Sequence edits to a minibinder against a WD repeat protein

The target, a WD repeat phosphoinositide-interacting-like protein from fabids: MLPLTLSFNQDQTCFSASTPTGFRVFSCDPLRHLFRRIFPGAGFTHLEMLFQSNILALVGNGSHPQFPLNKLILWDDYRGESFGSLSFRTAIRGVRLRRDRIVVALEFHIYVYNFKDLKHLHKVETYANPKGLCVVSQLADSMVLACPGLHKGEVRVEHYSKKKINYVMAHHSSLACFALTFNGKFLATASIRGTLIRVFDTANGALLQEVRRGANAAEIYSLAFSSTAQWLAVSSDKGTVHVFCLKVNISNTEHEKSQSSSNSSVASITSSFSSSLPFIKIKGVLPKYFNSEWSFAQFHLHEHCRYTVAFGDQKNTLTILGMDGSFYRCEFDPVHGGQMTQLESHNFLKLEVA

The starting binder, an 89-residue miniprotein: SEEIIEILIKIIKFLKKVKFLDKEDIKIFKKLALEIFKALKKQLGKEEVLEKMKKNGVDAEDFDWRQVKFNDENIKEKLKKLLSGEDDD

Structure prediction before any mutation:
């Protein structure tokens, strides 16, 4: 039975898959089916593990009356029972867990609750967020939360321990994907256009690096930082997973000045291209593509399903999960980059409980 | 004309370093190069275009000018979007 949703846990050591009859949980390295829970007729729009524990946050897809779209259920799989719930006026669009907090995204709001007693702590108003975009850091004494701001393409970054908020105009179009480092220091963003990925310092909102995923528009499926923030991985609907080399260990934005300048005179050619090709526009636009920072390493996938990516426990490796049940482990050369090597390929839907 | 030949040469050199491009990106830049090459041939003649490109280190006869057969039927519209720059984000 094909998964309805896939998600990694907070340190990417495990992943969960929703099915029309419940959910399954797997380890990444080695790939093992750890446990399943059967709920006849129940599918879930969101599954969020709490690290490697037996606790999950569940949000139903509305197919079963006990699991509506607007209710978050806290489930203890060791005991086989729920131990708390949160209900909202509209559908839940995203869920993130910390050991100490629950973060729930609705279309226009982000809510933060204390995990232990389920008390409401904070409510944030956002620009339209139908994908439920939010990311939260995981260090015990420091919470950084990134979500949409109040304007299209704007990101709101809050440091709770410092009581500081930064707003970043990350993109001109609507936001499509976020990633945040475990310690909350760096934020990666993509828009619905999907050609550029931007990386920010969360402390001051400064743009640290801009990389190019491609020249054609794409739907970005996932972004992931490596544990050291040396690398950034991107999956999209274009069938290639890209790895970018990051330079974010430097506290200031590097000044990079393009030496190219375009000459504007092309009158003799524009007449022969009057309906097809405006050479003035070609001269103005092409240098940005040639001078862009493109991906360091690439892994090619089939374009028939959605993929999500994470860095693996082994150095310079990725874990790639497909909605068709595919699991890949691949490795990139950290010195030369280029085409990645496939180390493993499996169908996780065929695994039995270990 | 010299400016336009230089643009064509840059696109071809860029395409020779294509390890990081998706198939759709390769197709769109290749289509752009082809249209520029066709227009230059019409204006200057094939031999002059080939000679100027060879002087700049590009052998146009070694470049695969054939259109890619992939399933992107809106290549003309994608080329227009590439050149607009307004969708780049």
């Amino acid at each position: 039975m094909l998964p309805l949703t896939l998600s990694f846990n907070q340190d990417q050591t495990c992943f969960s898959a929703s099915t029309p009859t419940g959910f399954r949980v797997f380890s990444c390295d080695p790939l093992r089916h750890l446990f399943r829970r059967i709920f006849p007729g129940a599918g879930f729009t969101h599954l969020e593990m709490l690290f490697q524990s037996n606790i999950l946050a569940l949000v139903g897809n509305g197919s079963h009356p006990q699991f509506p779209l607007n209710k978050l259920i806290l489930w203890d799989d060791y005991r086989g029972e729920s131990f708390g719930s949160l209900s909202f006026r509209t559908a839940i669009r995203g869920v993130r867990l910390r050991r100490d907090r629950i973060v729930v995204a609705l279309e226009f709001h982000i809510y933060v609750y204390n995990f232990k007693d389920l008390k409401h702590l904070h409510k944030v108003e956002t620009y339209a967020n139908p994908k439920g975009l939010c990311v939260v850091s995981q260090l015990a004494d420091s919470m950084v939360l990134a979500c949409p701001g109040l304007h299209k393409g704007e990101v709101r970054v809050e440091h709770y321990s410092k009581k500081k908020i930064n707003y970043v105009m990350a993109h001109h179009s609507s936001l499509a994907c976020f990633a945040l480092t475990f310690n909350g220091k760096f934020l990666a963003t993509a828009s619905i256009r999907g050609t550029l990925i931007r990386v920010f310092d969360t402390a001051n909102g400064a743009l640290l690096q801009e990389v190019r995923r491609g020249a054609n528009a794409a739907e970005i499926y996932s972004l992931a930082f490596s544990s050291t923030a040396q690398w950034l991985a991107v999956s999209s609907d274009k069938g290639t997973v890209h790895v970018f080399c990051l330079k974010v260990n430097i506290s200031n934005t590097e000044h990079e000045k393009s030496q190219s300048s375009s000459n504007s005179s092309v009158a003799s050619i524009t007449s022969s291209f009057s309906s097809s090709l405006p050479f003035i526009k070609i001269k103005g636009v092409l240098p940005k593509y040639f001078n862009s920072e493109w991906s360091f390493a690439q892994f090619h996938l089939h374009e028939h399903c959605r993929y999500t990516v994470a860095f693996g426990d082994q150095k310079n490796t990725l874990t790639i999960l497909g909605m068709d049940g595919s699991f890949y482990r691949c490795e990139f050369d950290p010195v030369h980059g280029g085409q990645m090597t496939q180390l493993e390929s499996h169908n996780f839907l065929k695994l039995e409980v270990a | 004309s010299e400016e336009i030949i230089e643009i064509l040469i840059k696109i071809i050199k860029f395409l020779k370093k294509v390890k990081f491009l998706d198939k759709e990106d390769i197709k769109i830049f290749k289509k752009l190069a082809l249209e520029i090459f066709k227009a230059l041939k019409k204006q200057l003649g094939k031999e002059e275009v080939l000679e100027k490109m060879k002087k700049n280190g590009v052998d146009a006869e070694d470049f695969d000018w054939r259109q890619v057969k992939f399933n992107d039927e809106n290549i003309k519209e994608k080329l227009k979007k590439l050149l607009s720059g307004e969708d780049d984000d």

The site has a hydrophobic side and a polar side. The binder's helices lie against a helical stretch of the target bearing Phe279, Ile282, Leu286, Tyr289 and Phe290, with Trp294 just beyond. Binder Asp22, Glu24 and Asp25 face a polar patch formed by target Arg213 to Asn216, Lys238, Thr240 and His242. The binder's acidic tail, Asp87 to Asp89, reaches a basic pocket that includes target His171, Arg193, Arg198 and Arg212. Throughout, residues numbered up to 89 are the binder's, and higher numbers are the target's.

All structures and binding outcomes here come from prediction, not measurement. Each mutant is made from, and compared with, the baseline, meaning the best design up to that point.

1. How should Phe20Arg + Glu24Phe + Phe29Val rank against the baseline? Far below it in predicted binding. The mutant has no reliable docked structure, so only the old contacts can guide us. Phe20 rests on target Trp294, Glu24 forms a salt bridge with Lys238, and Phe29 lies against Ala215 and Tyr289. The edits remove a charge pair and strip aromatic rings from hydrophobic contacts, and any of these losses could be responsible.

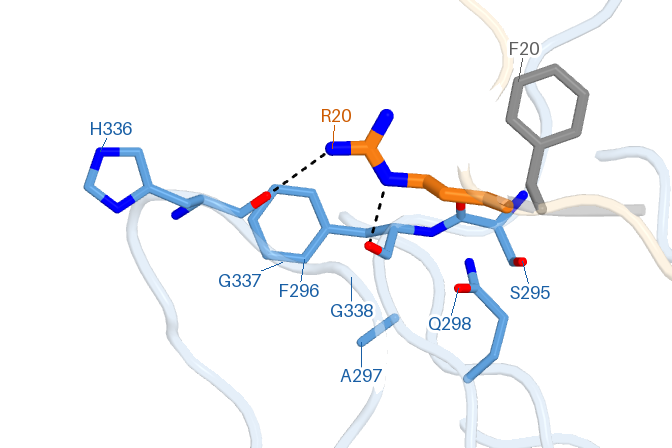
Phe20Arg near target Ser295, Gln298 and Gly338, with the old side chain gray, the new one orange and target residues blue. Here and below, any dashes link polar atoms that lie close in one sampled model; the discussion ignores those that don't recur across predictions.

2. Does Ser1Lys + Glu3Trp + Phe20Gln bind less or more avidly than the baseline? About equally, by prediction, and the baseline stays. Lys1 only grazes target Phe273, while Trp3 gives up the salt bridge to Lys283 and finds no lasting partner. Gln20 leaves Trp294 for Gln298 and makes a backbone hydrogen bond to His300. Binder Phe29 now reaches Trp294, which may compensate. Neither Glu3 nor the ring at position 20 appears essential.

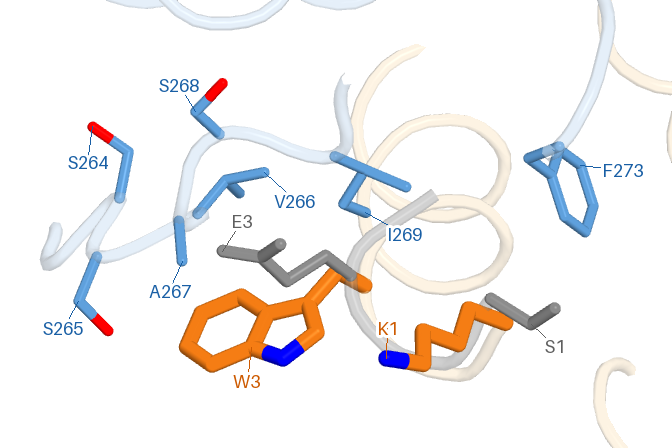
Glu3Trp and Ser1Lys beside target Ser264 to Ile269 and Phe273.

3. Should we expect Glu3Asn + Ile7Leu + Gln43Lys to boost binding? No, expect little change, so the baseline is kept. Asn3 also loses the salt bridge to target Lys283. Leu7 keeps isoleucine's contact with Lys283 and adds Phe279, Ile282 and Leu286, while position 43 stays off the interface. Elsewhere, binder Asp22 loses its hydrogen bonds to Thr240 and His242. The extra hydrophobic packing may simply offset the polar losses.

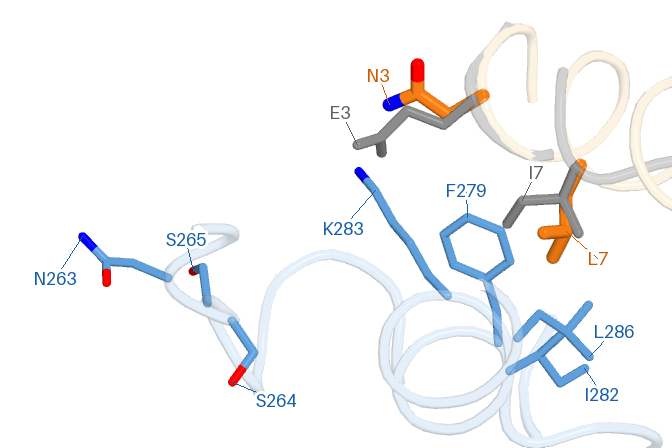
Ile7Leu and Glu3Asn with target Phe279, Ile282, Lys283 and Leu286.

4. Would Phe29Ala + Glu35Asp + Leu40Phe strengthen the binder's grip? No, the predicted grip is much weaker, and no dependable binding mode emerges. Alanine cannot fill the space Phe29 occupies against target Ala215 and Tyr289, and the shorter Asp35 may not reach Leu277 as glutamate does. Leu40 has no steady target contact, so any harm there would probably act through the binder's fold. Shrinking Phe29 is a feature shared with mutant 1, which makes it a suspect.

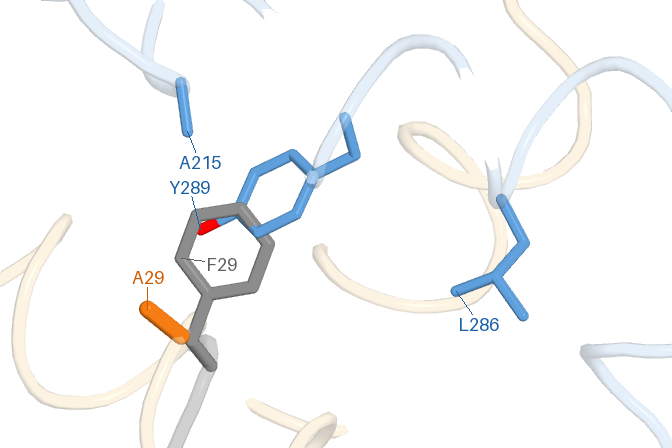
Phe29Ala with target Ala215, Leu286 and Tyr289.

5. Where should Phe14Tyr + Asp88Ser + Asp89Asn rank against the baseline? Far below it, in the prediction, with no trustworthy placement on the target. In the baseline, Phe14 lies against target Phe290 and Trp294, and Asp88 pairs with Arg212 and Lys288. Asp89 pairs with Arg198 amid hydrogen bonds to His171, Ser173 and their neighbors. Serine and asparagine can hydrogen bond but offer the basic pocket no charge. That is a plausible cause, although this mutant cannot separate it from the new hydroxyl at position 14.

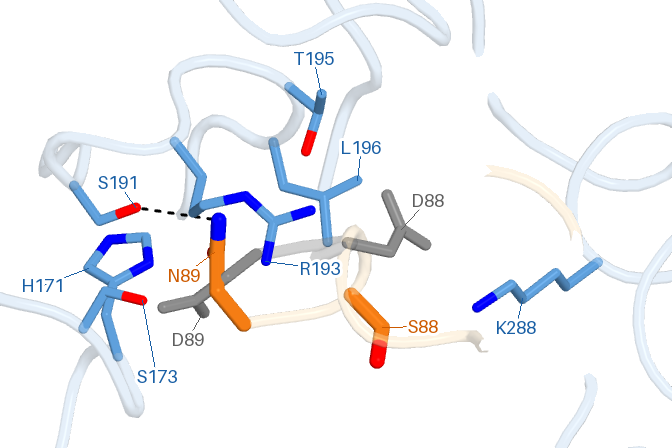
Asp89Asn and Asp88Ser among target His171, Ser173, Ser191, Arg193, Thr195 and Lys288.

6. Is Asp25Asn + Asp87Tyr + Asp89Gln a less or more avid binder than the baseline? Less avid, as modelled. Asn25 keeps a hydrogen bond to the backbone of target Ala215 but loses those to Asn216. Tyr87 trades the Arg193 salt bridge for packing on Asn216 and Ala217 and a backbone hydrogen bond to Thr195. Gln89 holds on at His172 and Ser173 but no longer pairs with Arg198. Every edit removes a negative charge from a basic neighborhood, so the cost may be shared.

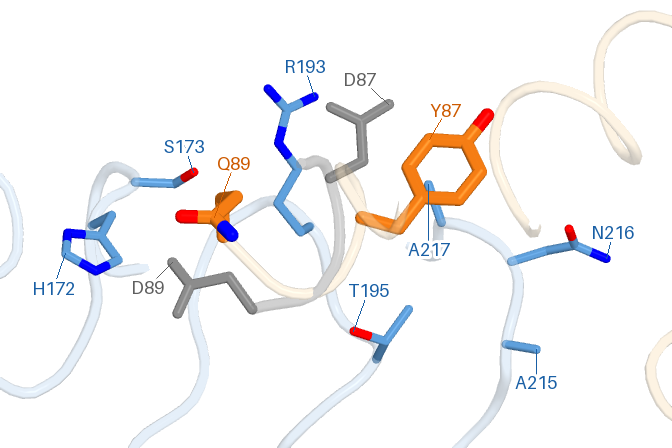
Asp89Gln and Asp87Tyr with target His172, Ser173, Arg193, Thr195 and Ala215 to Ala217.

7. Is a boost likely from Lys10Phe + Leu40Ser + Lys78Met? No, expect a steep decline, and the complex cannot be modelled with confidence. The old contacts do not explain this. Lys10 lies against target Phe290, a reasonable partner for phenylalanine, and Met78 removes a like charge near Lys238. Leu40 has also been replaced in mutant 4, so it may support the binder's own fold, but neither mutant isolates it.

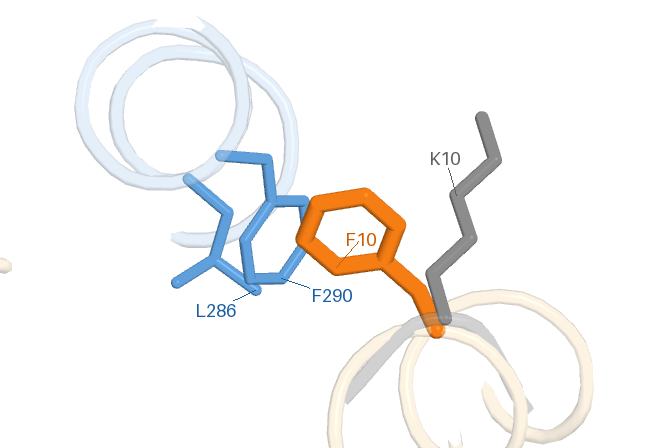
Lys10Phe with target Leu286 and Phe290, the mutant overlaid on the baseline's pose.

8. Would Ala39Asp + Leu83Met + Asp89Val tighten the hold on the target? No, the computed hold is weaker. Asp39 puts a charge where alanine sits against target Phe273, and it only brushes that ring. Met83 keeps Ile282 and adds Pro278. Val89 retains contact with His172 alone. The tail rearranges, with binder Asp88 losing Arg212 and Lys288 while Asp87 picks up Lys288. A hydrophobic side chain seems ill suited to this pocket, though Asp39 may contribute to the drop.

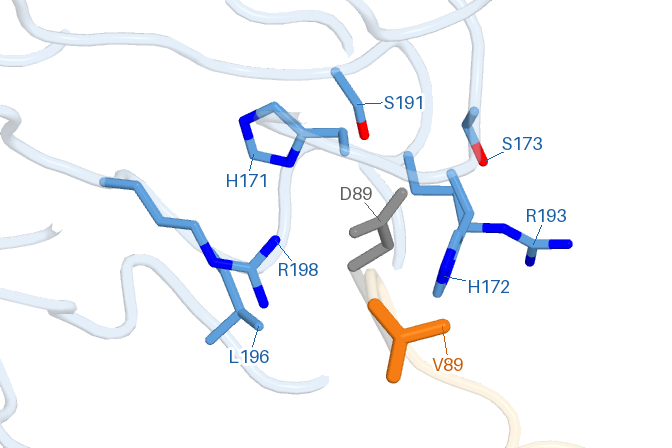
Asp89Val with target His171 to Ser173, Ser191, Arg193, Leu196 and Arg198.

9. How should Phe14Met + Phe20Tyr + Leu32Phe be placed relative to the baseline? Below it in predicted binding. Met14 keeps target Phe290 but loses Trp294, which Tyr20 still touches. The bulkier Phe32 keeps Leu286 but loses Ile282. Binder Ile11 and Ile36 also lose contacts, despite gains by Ile7 and Asp88. Every new side chain is largely hydrophobic, so the likely lesson is that shape matters on this surface too.

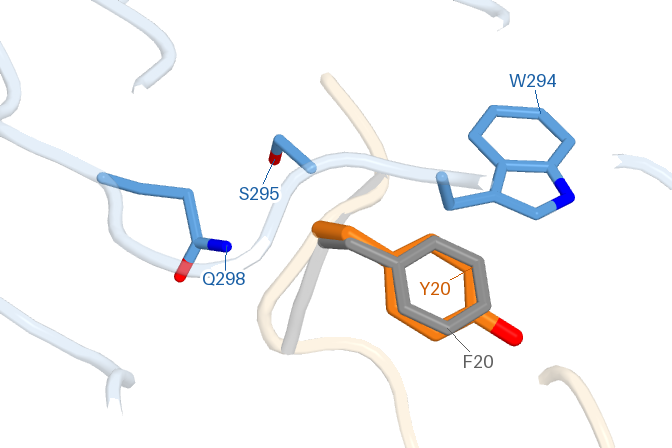
Phe20Tyr with target Trp294, Ser295 and Gln298.

10. Does Glu24Lys + Ile28Ala + Asp89Ser bind less or more avidly? Much less avidly, the prediction says. Lys24 turns the salt bridge with target Lys238 into a meeting of like charges. Position 28 only skims Asn216, before and after. Ser89 is left with a backbone hydrogen bond to His172, and binder Asp88 loses Arg212. Glu86 and Asp87 find new arginine partners, but these apparently cannot make up for disruption at both the polar patch and the pocket.

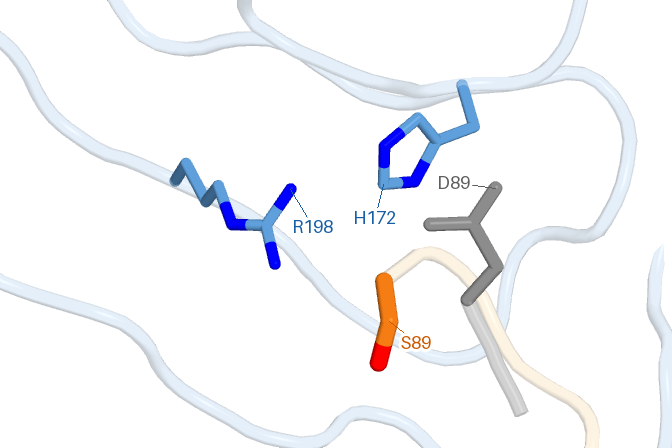
Asp89Ser with target His172 and Arg198, the baseline binder overlaid on the mutant's pose.

11. Should we expect Ile4Met + Phe14Tyr + Ile28Leu to improve binding? No, expect about the same, and the baseline stands. Met4 lies on target Phe279 as isoleucine does, and Leu28 remains peripheral. Tyr14 keeps Phe290 and hydrogen bonds to Trp294. Because tyrosine is tolerated here, the tail edits become the likelier cause of the drop in mutant 5.

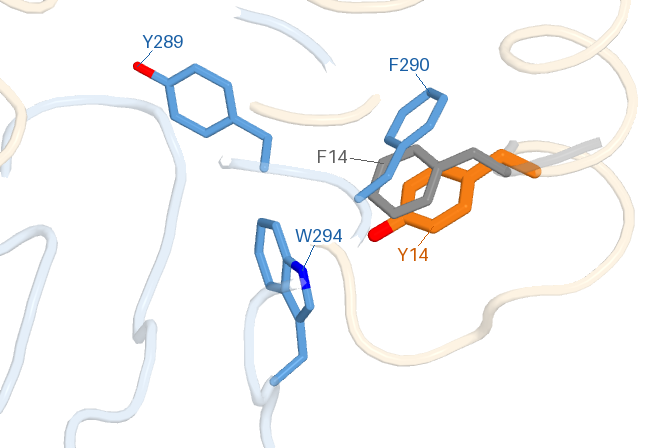
Phe14Tyr with target Tyr289, Phe290 and Trp294.

12. Would Leu21Met + Glu24Asp + Asp87Ser strengthen the grip? Yes, predicted binding improves, and all three edits enter the new baseline. The longer, flexible Met21 keeps target Trp294 and extends to Ser295 and Gln298. Asp24 preserves the Lys238 salt bridge and adds packing on Asn216. Ser87 exchanges the Arg193 salt bridge for a backbone hydrogen bond, suggesting that this tail charge is dispensable. Binder Val18 gains Trp294 as Phe20 leaves it and bonds to His300 through its backbone. No single edit can be credited.

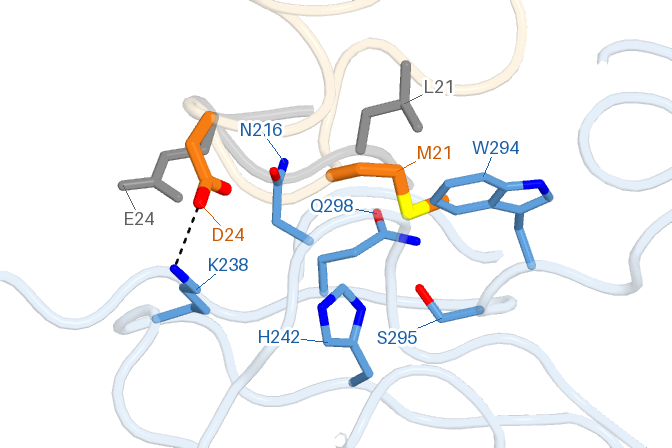
Leu21Met and Glu24Asp with target Asn216, Lys238, His242, Trp294, Ser295 and Gln298.

13. How should Asp25Asn + Leu83Met + Ser87Glu rank against this baseline? Far below it, by prediction. Asn25 again loses the hydrogen bonds to target Asn216. Met83 keeps Ile282, while Glu87 drops the backbone bond to Arg193 and makes only glancing contacts. These changes look modest for so large a fall. Asp25Asn also appears in mutant 6, hinting that the loop around Asn216 prefers a carboxylate, but Leu83Met likewise recurs from mutant 8.

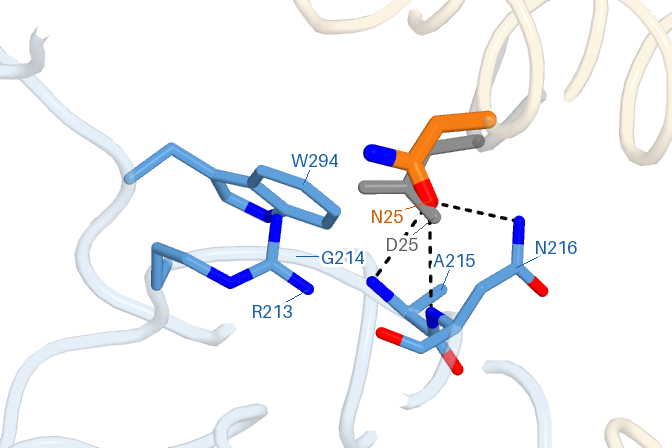
Asp25Asn with target Arg213 to Asn216 and Trp294.

14. Is Phe14Trp + Asp22Glu + Phe29Leu less or more avid than the baseline? Less avid, as computed. Trp14 still touches target Phe290 and Trp294. Glu22 keeps Arg213 and His242 but loses the hydrogen bond to Thr240. Leu29 surrenders Ala215, Tyr289 and Trp294 and merely brushes Leu286. This is the clearest loss of packing, and it fits the poor showing of valine and alanine at position 29.

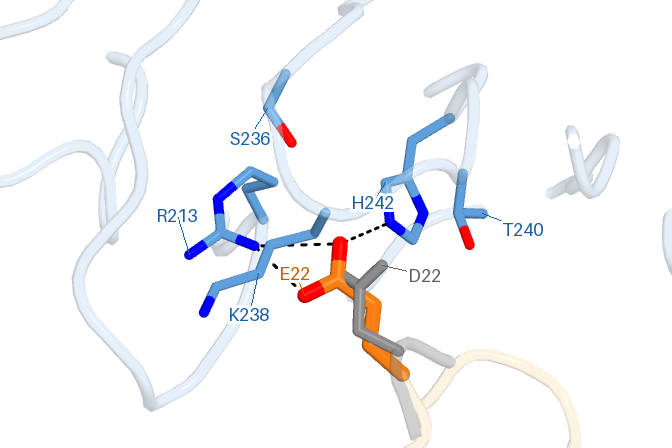
Asp22Glu with target Arg213, Ser236, Lys238, Thr240 and His242.

15. Should we expect a boost from Val18Ile + Lys78Gln + Ser87Asn? Yes, a boost is predicted, and these edits are carried into the baseline. Ile18 keeps target Trp294 with a slightly larger side chain. Gln78 removes the positive charge near Lys238, and Asn87 moves its backbone hydrogen bond from Arg193 to Thr195. Binder Asp88 and Asp89 lose some contacts, so the gain is not a matter of touching more. Relief of repulsion is plausible but unproven, since mutant 7 also removes that charge, alongside different edits, and fares badly.

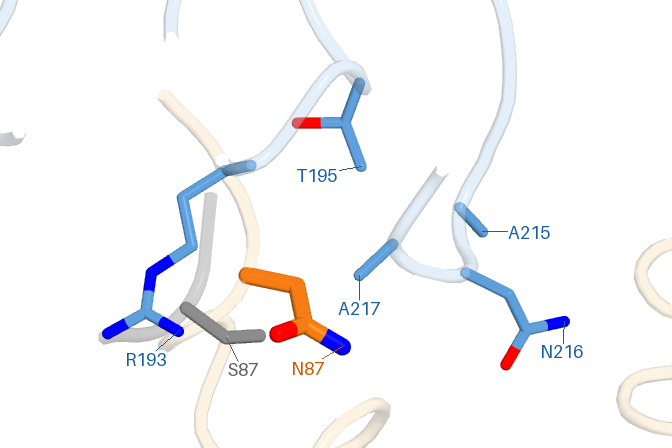
Ser87Asn with target Arg193, Thr195 and Ala215 to Ala217.

16. Would Glu3Leu + Ile4Phe + Asp22Leu give a firmer grip? No, the modelled grip is far weaker. Leu3 leaves target Lys283 and Phe279 for Val266 and Ile269, while Phe4 keeps Phe273 and Phe279. Leu22 loses the Arg213 salt bridge and the hydrogen bonds to Thr240 and His242, and has no steady contact left. Binder Ile18 also slips off Trp294. Since mutants 2 and 3 tolerate the loss of Glu3, Asp22Leu is the leading suspect.

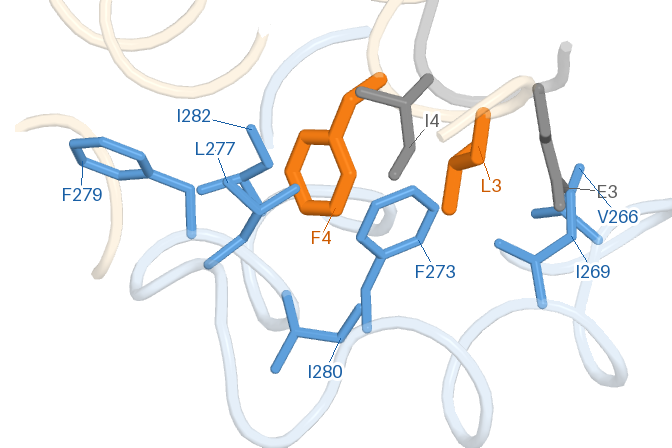
Glu3Leu and Ile4Phe with target Val266, Ile269, Phe273, Leu277, Phe279 and Ile282.

The best design overall is mutant 15, which differs from the start by Val18Ile + Leu21Met + Glu24Asp + Lys78Gln + Asp87Asn. It is predicted to bind better than the starting binder, and its interface is modelled with confidence.

Its sequence: SEEIIEILIKIIKFLKKIKFMDKDDIKIFKKLALEIFKALKKQLGKEEVLEKMKKNGVDAEDFDWRQVKFNDENIKEQLKKLLSGENDD

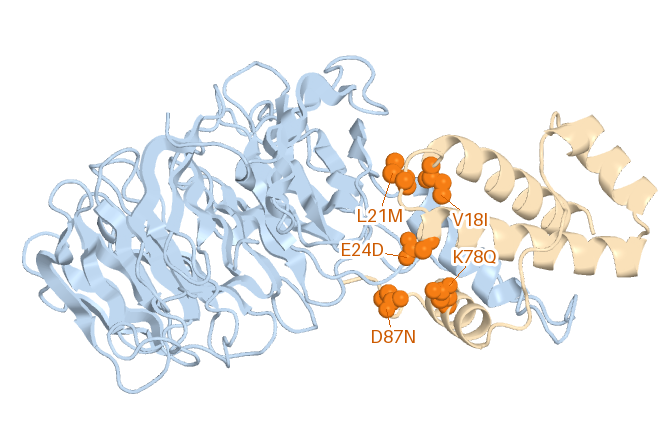
The whole final complex, with the target pale blue, the binder pale orange and the side chains that differ from the start as orange spheres.

What does this target want from a binder? Because the edits come in groups, the answer for each position is an inference. The predictions favor acids at binder positions 22, 24 and 25, facing target Arg213, Asn216 and Lys238, with aspartate at each in the best design. They also favor keeping Asp88 for Arg212 and Lys288, and Asp89 for the pocket around Arg198. Position 87 can be small, polar and neutral, and position 78 does well as an uncharged glutamine.

On the hydrophobic side, the predictions favor phenylalanine at binder position 29 and phenylalanine or tyrosine at 14, against target Tyr289, Phe290 and Trp294. Ile18 and Met21 complete the packing around Trp294, while aliphatic side chains at 4, 7, 11, 32 and 83 cover the helical stretch. Positions 1, 3 and 43 look forgiving. The changes to avoid are shrinking Phe29, neutralizing Asp22, Asp25 or Asp89, and placing a positive charge opposite target Lys238. Replacing Leu40 also calls for caution, even though it makes no steady contact with the target.